The target is a cystatin domain-containing protein from Enterococcus, and the binder is a nanobody.

Target sequence: MTEIDGGITIPESPTITDEHKKLVEEARKTLDDSSEAIPFALLGTQVVAGTNYWILCKVNMFGPTQSEKLVTYKINKNLQDEVTLLEATTFEF

Starting nanobody: QLQLVESGGGLVQAGGSMRLSCAASRNINNYLVGWHRQAPGKQRELVAKILVTVTGYADSVKGRFTISRDNTKNTVYLQMNSLKVEDTAVYYCAAFSIPSRPEYWGQGTQVTVSS

The predicted pose of the binder on its target:
């Protein structure tokens, strides 16, 4: 695994596992919108008291103008297996 | 530290083709990688970018330029076709780490398109 600046680990492959999909699903439960997120890349991890994950998703906004955004979710899973959405960063492509 | 080295620039006649390479000192598969260019007296502008499998292009190059990557060589390419005199610039490779936020830049490679 390749480490990047700031003590964050960049995985050798961005491959998404079923565990990562569940993390995104759980983290997004507090969002009250009509969007759908499809995770497709793991961008990095960081060991804390638990683990932080940066997961890249395609997010589809359902509405008058259908749109797709790229969103990176920063997600913490603590030692008690509690999942918290820490940050969502949208990128325009 | 991540190091980026551009290569492949040079002189080409209008209508010609050229491929630029951006060699990285380590794995950049999960970085946002972009090609930028700066013509004399102009501001640096983004030309093409790639994040994992998603690509984007400036309108001025869409259909003529293609960004791609070879993860086994830690290299990102810019294939430039149907070159115009207006494409003359120094081309820079840049990589941005989304989790940690640092940007890394190469030294640039000159592309000169003659009529």
């Amino acid at each position: 695994m390749t480490e990047i600046d700031g003590g964050i680990t960049i995985p050798e492959s961005p491959t998404i596992t079923d565990e990562h999909k569940k993390l995104v699903e759980e983290a997004r439960k507090t969002l009250d919108d009509s969007s759908e997120a499809i995770p497709f890349a793991l961008l990095g991890t960081q060991v804390v008291a638990g683990t932080n994950y940066w997961i890249l998703c395609k997010v589809n906004m359902f509405g008058p103008t259908q749109s797709e955004k790229l969103v990176t979710y920063k997600i913490n899973k603590n030692l008690q297996d509690e999942v918290t959405l820490l940050e969502a960063t949208t990128f325009e492509f | 530290q991540l190091q980026l080295v551009e290569s492949g620039g040079g002189l080409v006649q209008a209508g010609g083709s050229m491929r630029l390479s951006c060699a990285a000192s380590r794995n950049i598969n999960n970085y946002l990688v972009g090609w930028h260019r700066q013509a004399p007296g102009k501001q640096r502008e983004l030309v093409a970018k790639i994040l994992v499998t998603v690509t984007g292009y400036a309108d001025s190059v869409k259909g003529r330029f293609t960004i791609s990557r070879d993860n086994t060589k830690n290299t990102v390419y810019l294939q430039m076709n149907s070159l115009k005199v207006e494409d003359t610039a120094v081309y820079y490779c840049a990589a941005f780490s989304i989790p940690s936020r640092p940007e890394y830049w190469g030294q640039g490679t000159q592309v000169t398109v003659s009529s």

The site combines a largely hydrophobic strand surface (target Phe40, Leu43, Trp54, Leu56, Leu70 and Phe91) with loops carrying target Asp5, Ile8 to Pro14, and the terminal Phe93. Numbering is sequential along each chain and follows no antibody scheme. Nothing here is measured: all structures and binding effects are computed predictions.

Should I prioritize Ser100Thr when choosing which binders to make?

Result: No particular reason; predicted binding is about unchanged. In CDR3, Ser100 hydrogen-bonds to the backbone of target Asp5. Threonine, with its extra methyl group, instead rests against target Asp5 and Ile8, apparently an even trade. The starting design remains the running best.

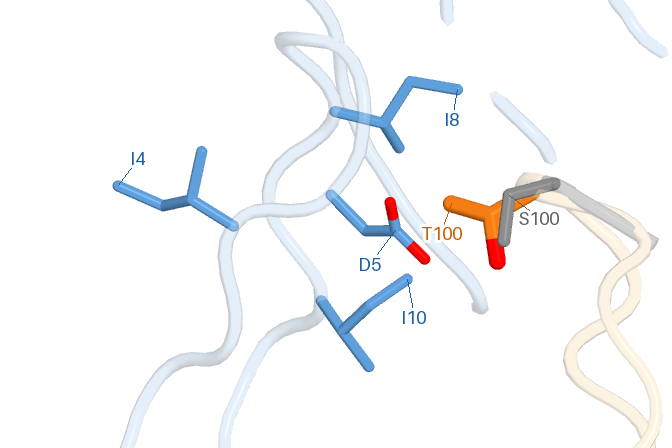
Ser100Thr, with the old side chain in gray, the new one in orange, and target Ile4, Asp5, Ile8 and Ile10 in blue. Throughout, dashed lines are the polar contacts of just the one model drawn; the text counts only contacts that most of the models share.

Briefly: Ile98Val and binding?

Result: No appreciable effect is predicted. Ile98 in CDR3 touches target Leu43, Thr72 and Phe91, and the shorter valine reaches only the first two. Binder Lys49 picks up target Phe91, which may compensate, while binder Asn30 loses target Pro14. The swap is not kept.

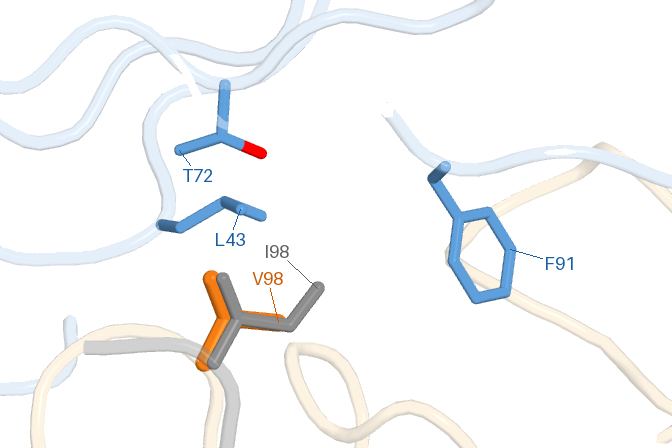
Ile98Val beside target Leu43, Thr72 and Phe91.

Is the Lys49Met and Pro99Ile mutant an improvement over the running best?

Result: No, it is a predicted step backward. In CDR2, methionine stays against target Phe93 but lacks the amine with which Lys49 bonds to the backbone of target Glu92. In CDR3, isoleucine meets the same target residues as proline: Ile8, Leu43 and Trp54. Binder Asn30 also loses its contact with target Pro14 and its bond to the backbone of target Leu42. Either swap could be responsible, and both are dropped.

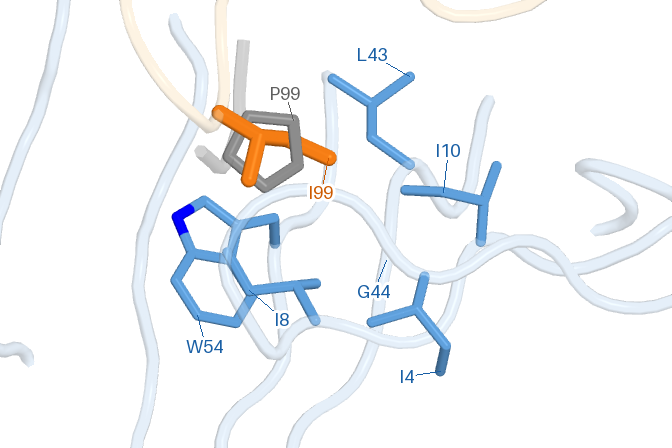
Pro99Ile among target Ile8, Ile10, Leu43 and Trp54.

What is the consequence of Pro102Arg for target engagement?

Result: Stronger engagement is predicted. Pro102 in CDR3 only grazes target Asp5, whereas arginine lies against target Gly6, and binder Tyr104 now presses on target Asp5 as well as hydrogen-bonding to it. A positive charge may suit this acidic loop, although no new salt bridge appears, or removing proline may let CDR3 settle closer. This mutant becomes the running best.

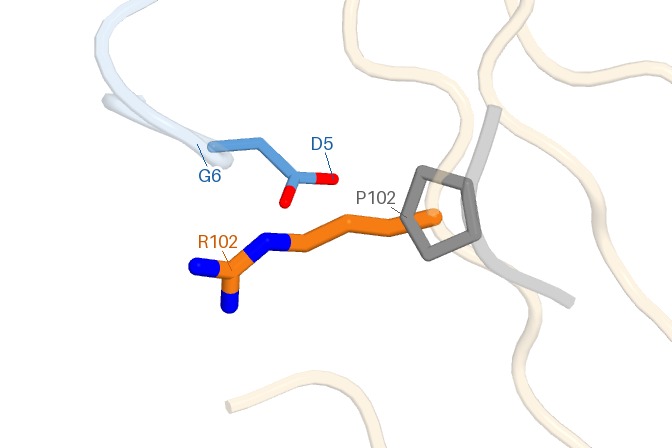
Pro102Arg near target Asp5 and Gly6.

Should I prioritize Thr53Leu together with Pro99Ile?

Result: No, deprioritize it; predicted binding falls. Thr53 in CDR2 just brushes target Phe40, and leucine finds no lasting partner. Ile99 again keeps proline's contacts. Binder Arg101 gains a hydrogen bond to target Thr89, but CDR1 loses a salt bridge to target Asp5 and bonds to the backbone of target Pro11 and Glu12. Both mutants containing Pro99Ile disturb CDR1, suggesting that the rigid proline helps seat the binder, though neither tests that swap alone.

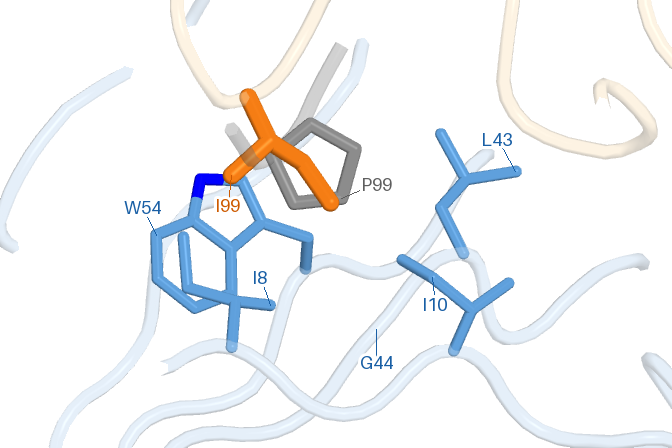
Pro99Ile with target Ile8, Leu43, Gly44 and Trp54.

Briefly: Lys49Asp plus Tyr104Leu, and binding?

Result: The pair greatly impairs predicted binding. Asp49 still touches target Phe93, but brings a negative charge toward target Glu92, a possible source of repulsion. In CDR3, leucine gives up both the hydrogen bond and the packing that Tyr104 has with target Asp5. Binder Arg26 loses its salt bridge to that aspartate and binder Arg102 leaves target Gly6. A new bond from binder Ser100 to target Asp5 seems too little to compensate.

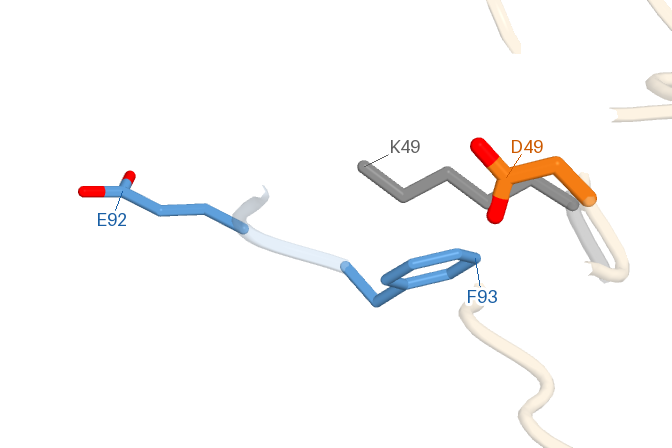
Lys49Asp beside target Glu92 and Phe93.

Is the Val54Leu and Ser97Asn mutant an improvement over the running best?

Result: Yes, a predicted improvement. In CDR2, leucine meets the same target residues as valine (Phe40, Leu70 and Phe93) and may fill that hydrophobic patch more fully. In CDR3, Ser97 hardly reaches target Asp5 and Ile10, while the longer asparagine sits against Asp5. Binder Asn27 gains a bond to the backbone of target Pro11, and binder Ser100 meets target Gly6. In exchange, binder Lys49 loses its bond to target Glu92, and binder Ile98 loses target Thr72 and Phe91. The credit cannot be divided, and both swaps join the running best.

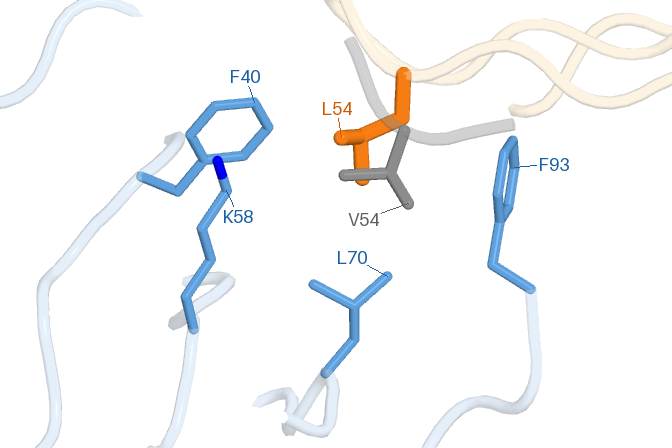
Val54Leu among target Phe40, Lys58, Leu70 and Phe93.

What do Lys49Arg and Tyr104Arg together do to target engagement?

Result: Weaker engagement is expected. Arg49 stays on target Phe93 and adds hydrogen bonds to the backbone of target Glu92 and Phe93. Arg104 makes no stable contact, despite a charge that complements target Asp5, although binder Arg102 now touches that residue. Losing the tyrosine plausibly outweighs the new bonds, but the swaps are not tested separately. Neither is kept.

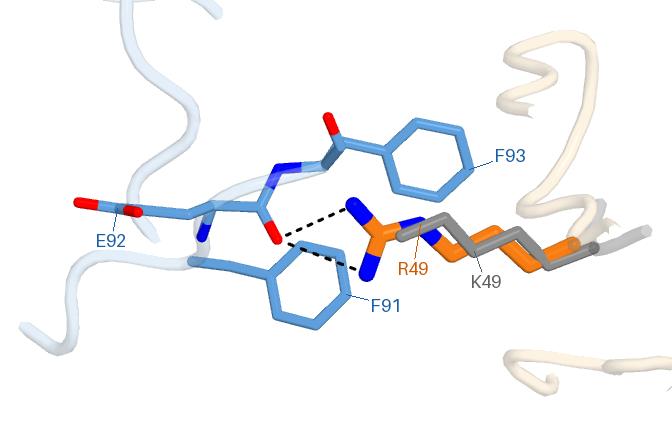
Lys49Arg beside target Phe91, Glu92 and Phe93.

Should I prioritize Asn30Val?

Result: Yes, prioritize it; predicted binding rises. In the running best, this CDR1 asparagine touches only target Leu43 and no longer makes the hydrogen bonds to the target backbone seen in the starting design. Valine keeps Leu43 and adds target Pro14. A nonpolar side chain probably suits these neighbors better than an amide with no bonding partner on the target. The swap is carried forward.

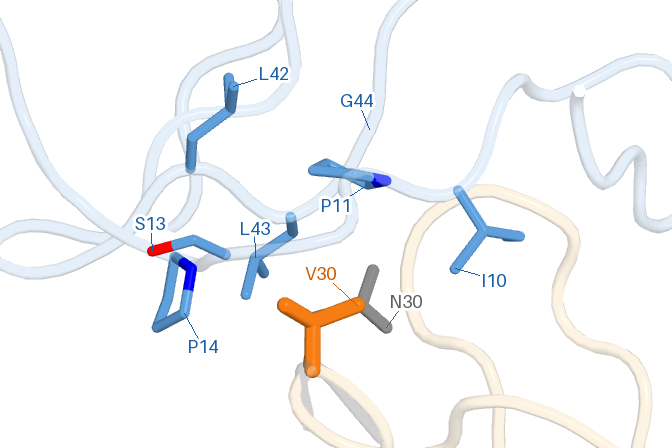
Asn30Val with target Ile10, Pro11, Pro14, Leu42 and Leu43.

Briefly: Ile98Phe plus Arg102Pro, and binding?

Result: They sharply impair modelled binding. Ile98 now touches only target Leu43, and phenylalanine extends to target Thr72, Thr89 and Phe91 as well. Proline at 102 gives up target Gly6 and scarcely reaches Asp5. Binder Val30 gains target Pro11, but binder Tyr31 and Val52 lose target Ile10 and Phe40, respectively. Undoing the favorable Pro102Arg probably explains part of the drop, and the bulky ring may also shift the binder. Reaching more residues does not guarantee a better fit.

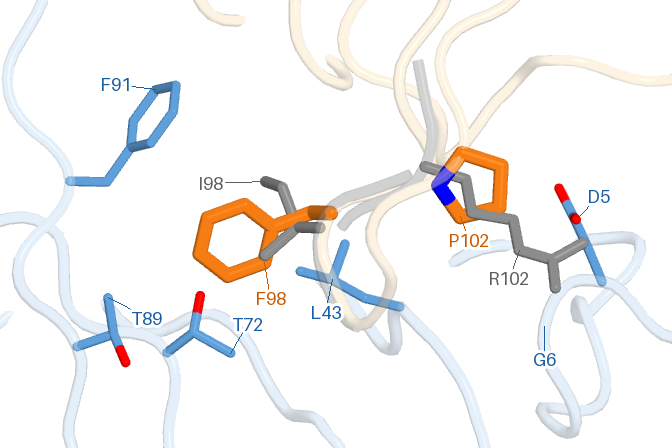
Ile98Phe and Arg102Pro with target Asp5, Gly6, Leu43, Thr72, Thr89 and Phe91.

Is the Leu32Met and Thr55Val mutant an improvement over the running best?

Result: No, it is predicted to be on par. In CDR1, methionine keeps leucine's contact with target Phe93 and also reaches Phe91. In CDR2, position 55 only skims target Phe93, whether threonine or valine. Both swaps roughly preserve size, which may be why little changes, and neither is kept.

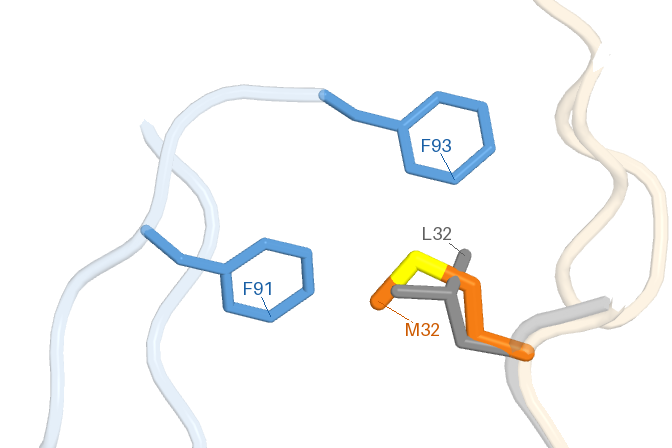
Leu32Met beside target Phe91 and Phe93.

What is the consequence of Tyr31Ala for target engagement?

Result: Essentially no change is predicted. Tyr31 in CDR1 hydrogen-bonds to target Asp5 and leans on target Ile10, and alanine does neither. However, binder Asn97 and Ser100 both gain hydrogen bonds to that aspartate, and binder Val30 adds target Pro11, so other residues appear to cover the loss. The running best keeps its tyrosine.

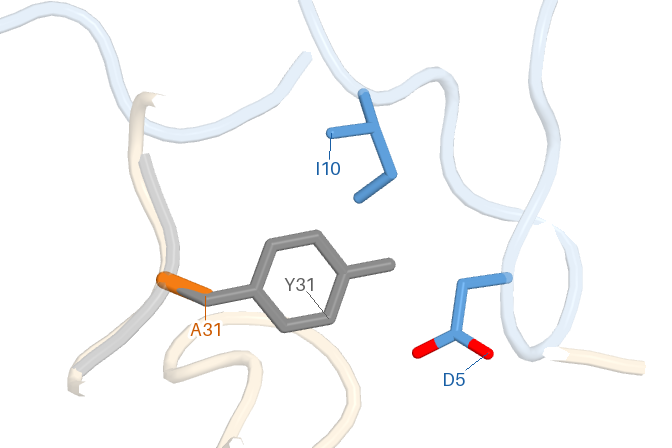
Tyr31Ala near target Asp5 and Ile10.

Should I prioritize Arg26Lys together with Leu54Pro?

Result: No particular reason; computed binding is about the same. Arg26 in CDR1 touches target Glu3 and forms a salt bridge with target Asp5, while lysine merely brushes Glu3. Proline at 54 retains target Phe40, Leu70 and Phe93. Binder Tyr31, Leu32 and Val52 each lose a hydrophobic contact, so the contacts do not explain the even outcome. The running best stands.

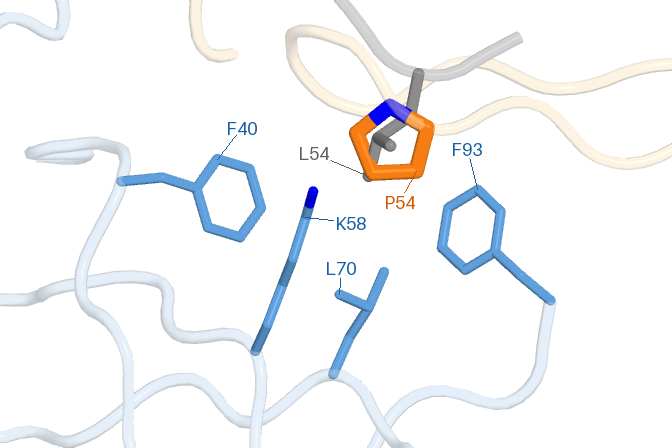
Leu54Pro among target Phe40, Lys58, Leu70 and Phe93.

Briefly: Val30Leu and binding?

Result: No real effect is expected. Leucine keeps target Pro14 and trades Leu43 for Ile10 and Pro11. Binder Val52 loses target Pro14, while binder Ser100 gains target Asp5. This nonpolar patch seems to accept either aliphatic side chain, and valine stays.

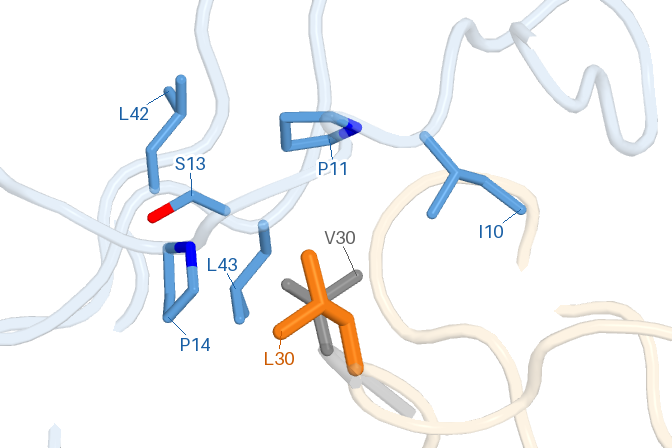
Val30Leu with target Ile10, Pro11, Pro14 and Leu43.

Is the Arg26His and Leu51Phe mutant an improvement over the running best?

Result: No, its predicted binding is on par. Histidine stays against target Glu3 but loses the salt bridge to Asp5. In CDR2, phenylalanine keeps leucine's contacts with target Leu56, Phe91 and Phe93 and adds Leu43. A gain and a loss may cancel, or both may be minor. Neither swap is adopted.

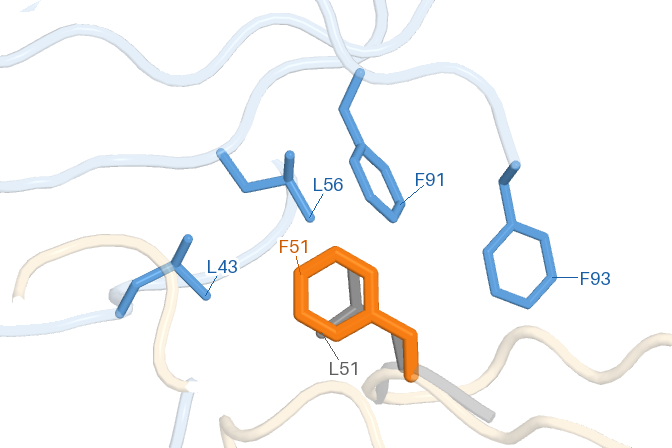
Leu51Phe among target Leu43, Leu56, Phe91 and Phe93.

What does Leu51Arg do to target engagement?

Result: Weaker engagement is predicted. Arginine keeps target Leu56, bonds to the backbone of target Phe91 and forms a salt bridge with target Glu92, but no longer packs against Phe91 or Phe93. Other contacts rearrange: some are gained, while binder Tyr31, Val52 and Leu54 lose target Ile10, Phe40 and Phe93, respectively. Placing a charge in this hydrophobic cluster probably costs more than the polar bonds return.

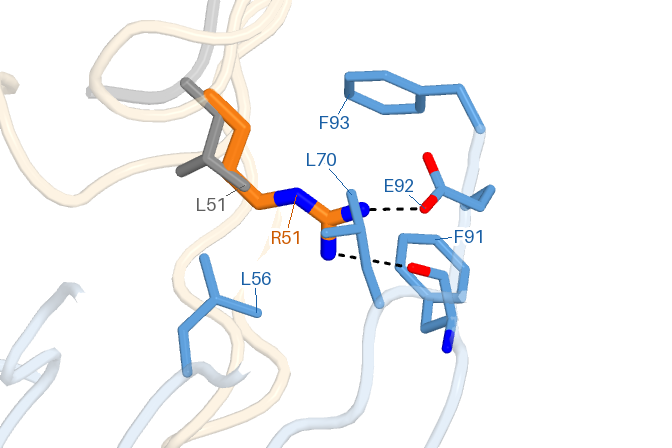
Leu51Arg with target Leu56, Leu70, Phe91, Glu92 and Phe93.

The best design of the series carries Asn30Val, Val54Leu, Ser97Asn and Pro102Arg. It is predicted to bind far better than the starting design, and its interface is modelled with confidence.

Final nanobody: QLQLVESGGGLVQAGGSMRLSCAASRNINVYLVGWHRQAPGKQRELVAKILVTLTGYADSVKGRFTISRDNTKNTVYLQMNSLKVEDTAVYYCAAFNIPSRREYWGQGTQVTVSS

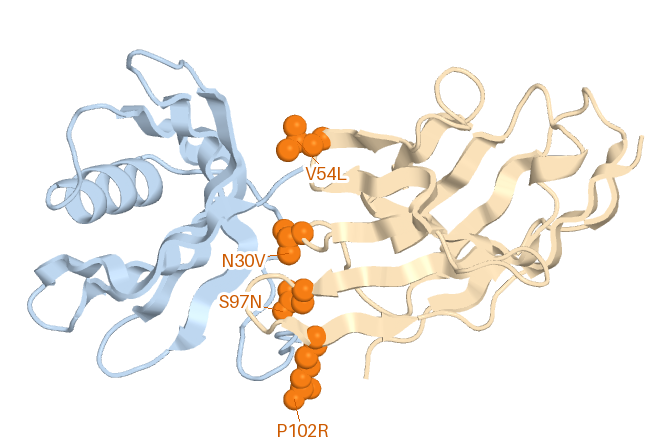
The whole final complex, with the target in pale blue, the binder in pale orange and the side chains that differ from the start as orange spheres.

Over the target's hydrophobic face, the predictions favor nonpolar side chains. Binder Leu51, Val52 and Leu54 cover target Phe40, Leu56, Leu70, Phe91 and Phe93, while binder Ile98 and Pro99 cover target Ile8, Leu43 and Trp54. At binder position 30, valine or leucine suits the patch around target Pro14.

At the acidic loop around target Asp5 and Gly6, they favor side chains with polar or positive ends: binder Arg102, supported by a single swap, and Tyr104 and Asn97, supported only by paired swaps. Binder Asn27 and Asn29 bond to the target backbone, and binder Arg101 pairs with target Glu87, though none of these is varied. Binder positions 26, 31, 32, 55 and 100 appear to tolerate the swaps tried.

The predictions argue against arginine at binder position 51 and proline at 102. With less certainty, since these swaps come only in pairs, they also disfavor replacing binder Lys49, Pro99 or Tyr104, or putting leucine at 53 or phenylalanine at 98.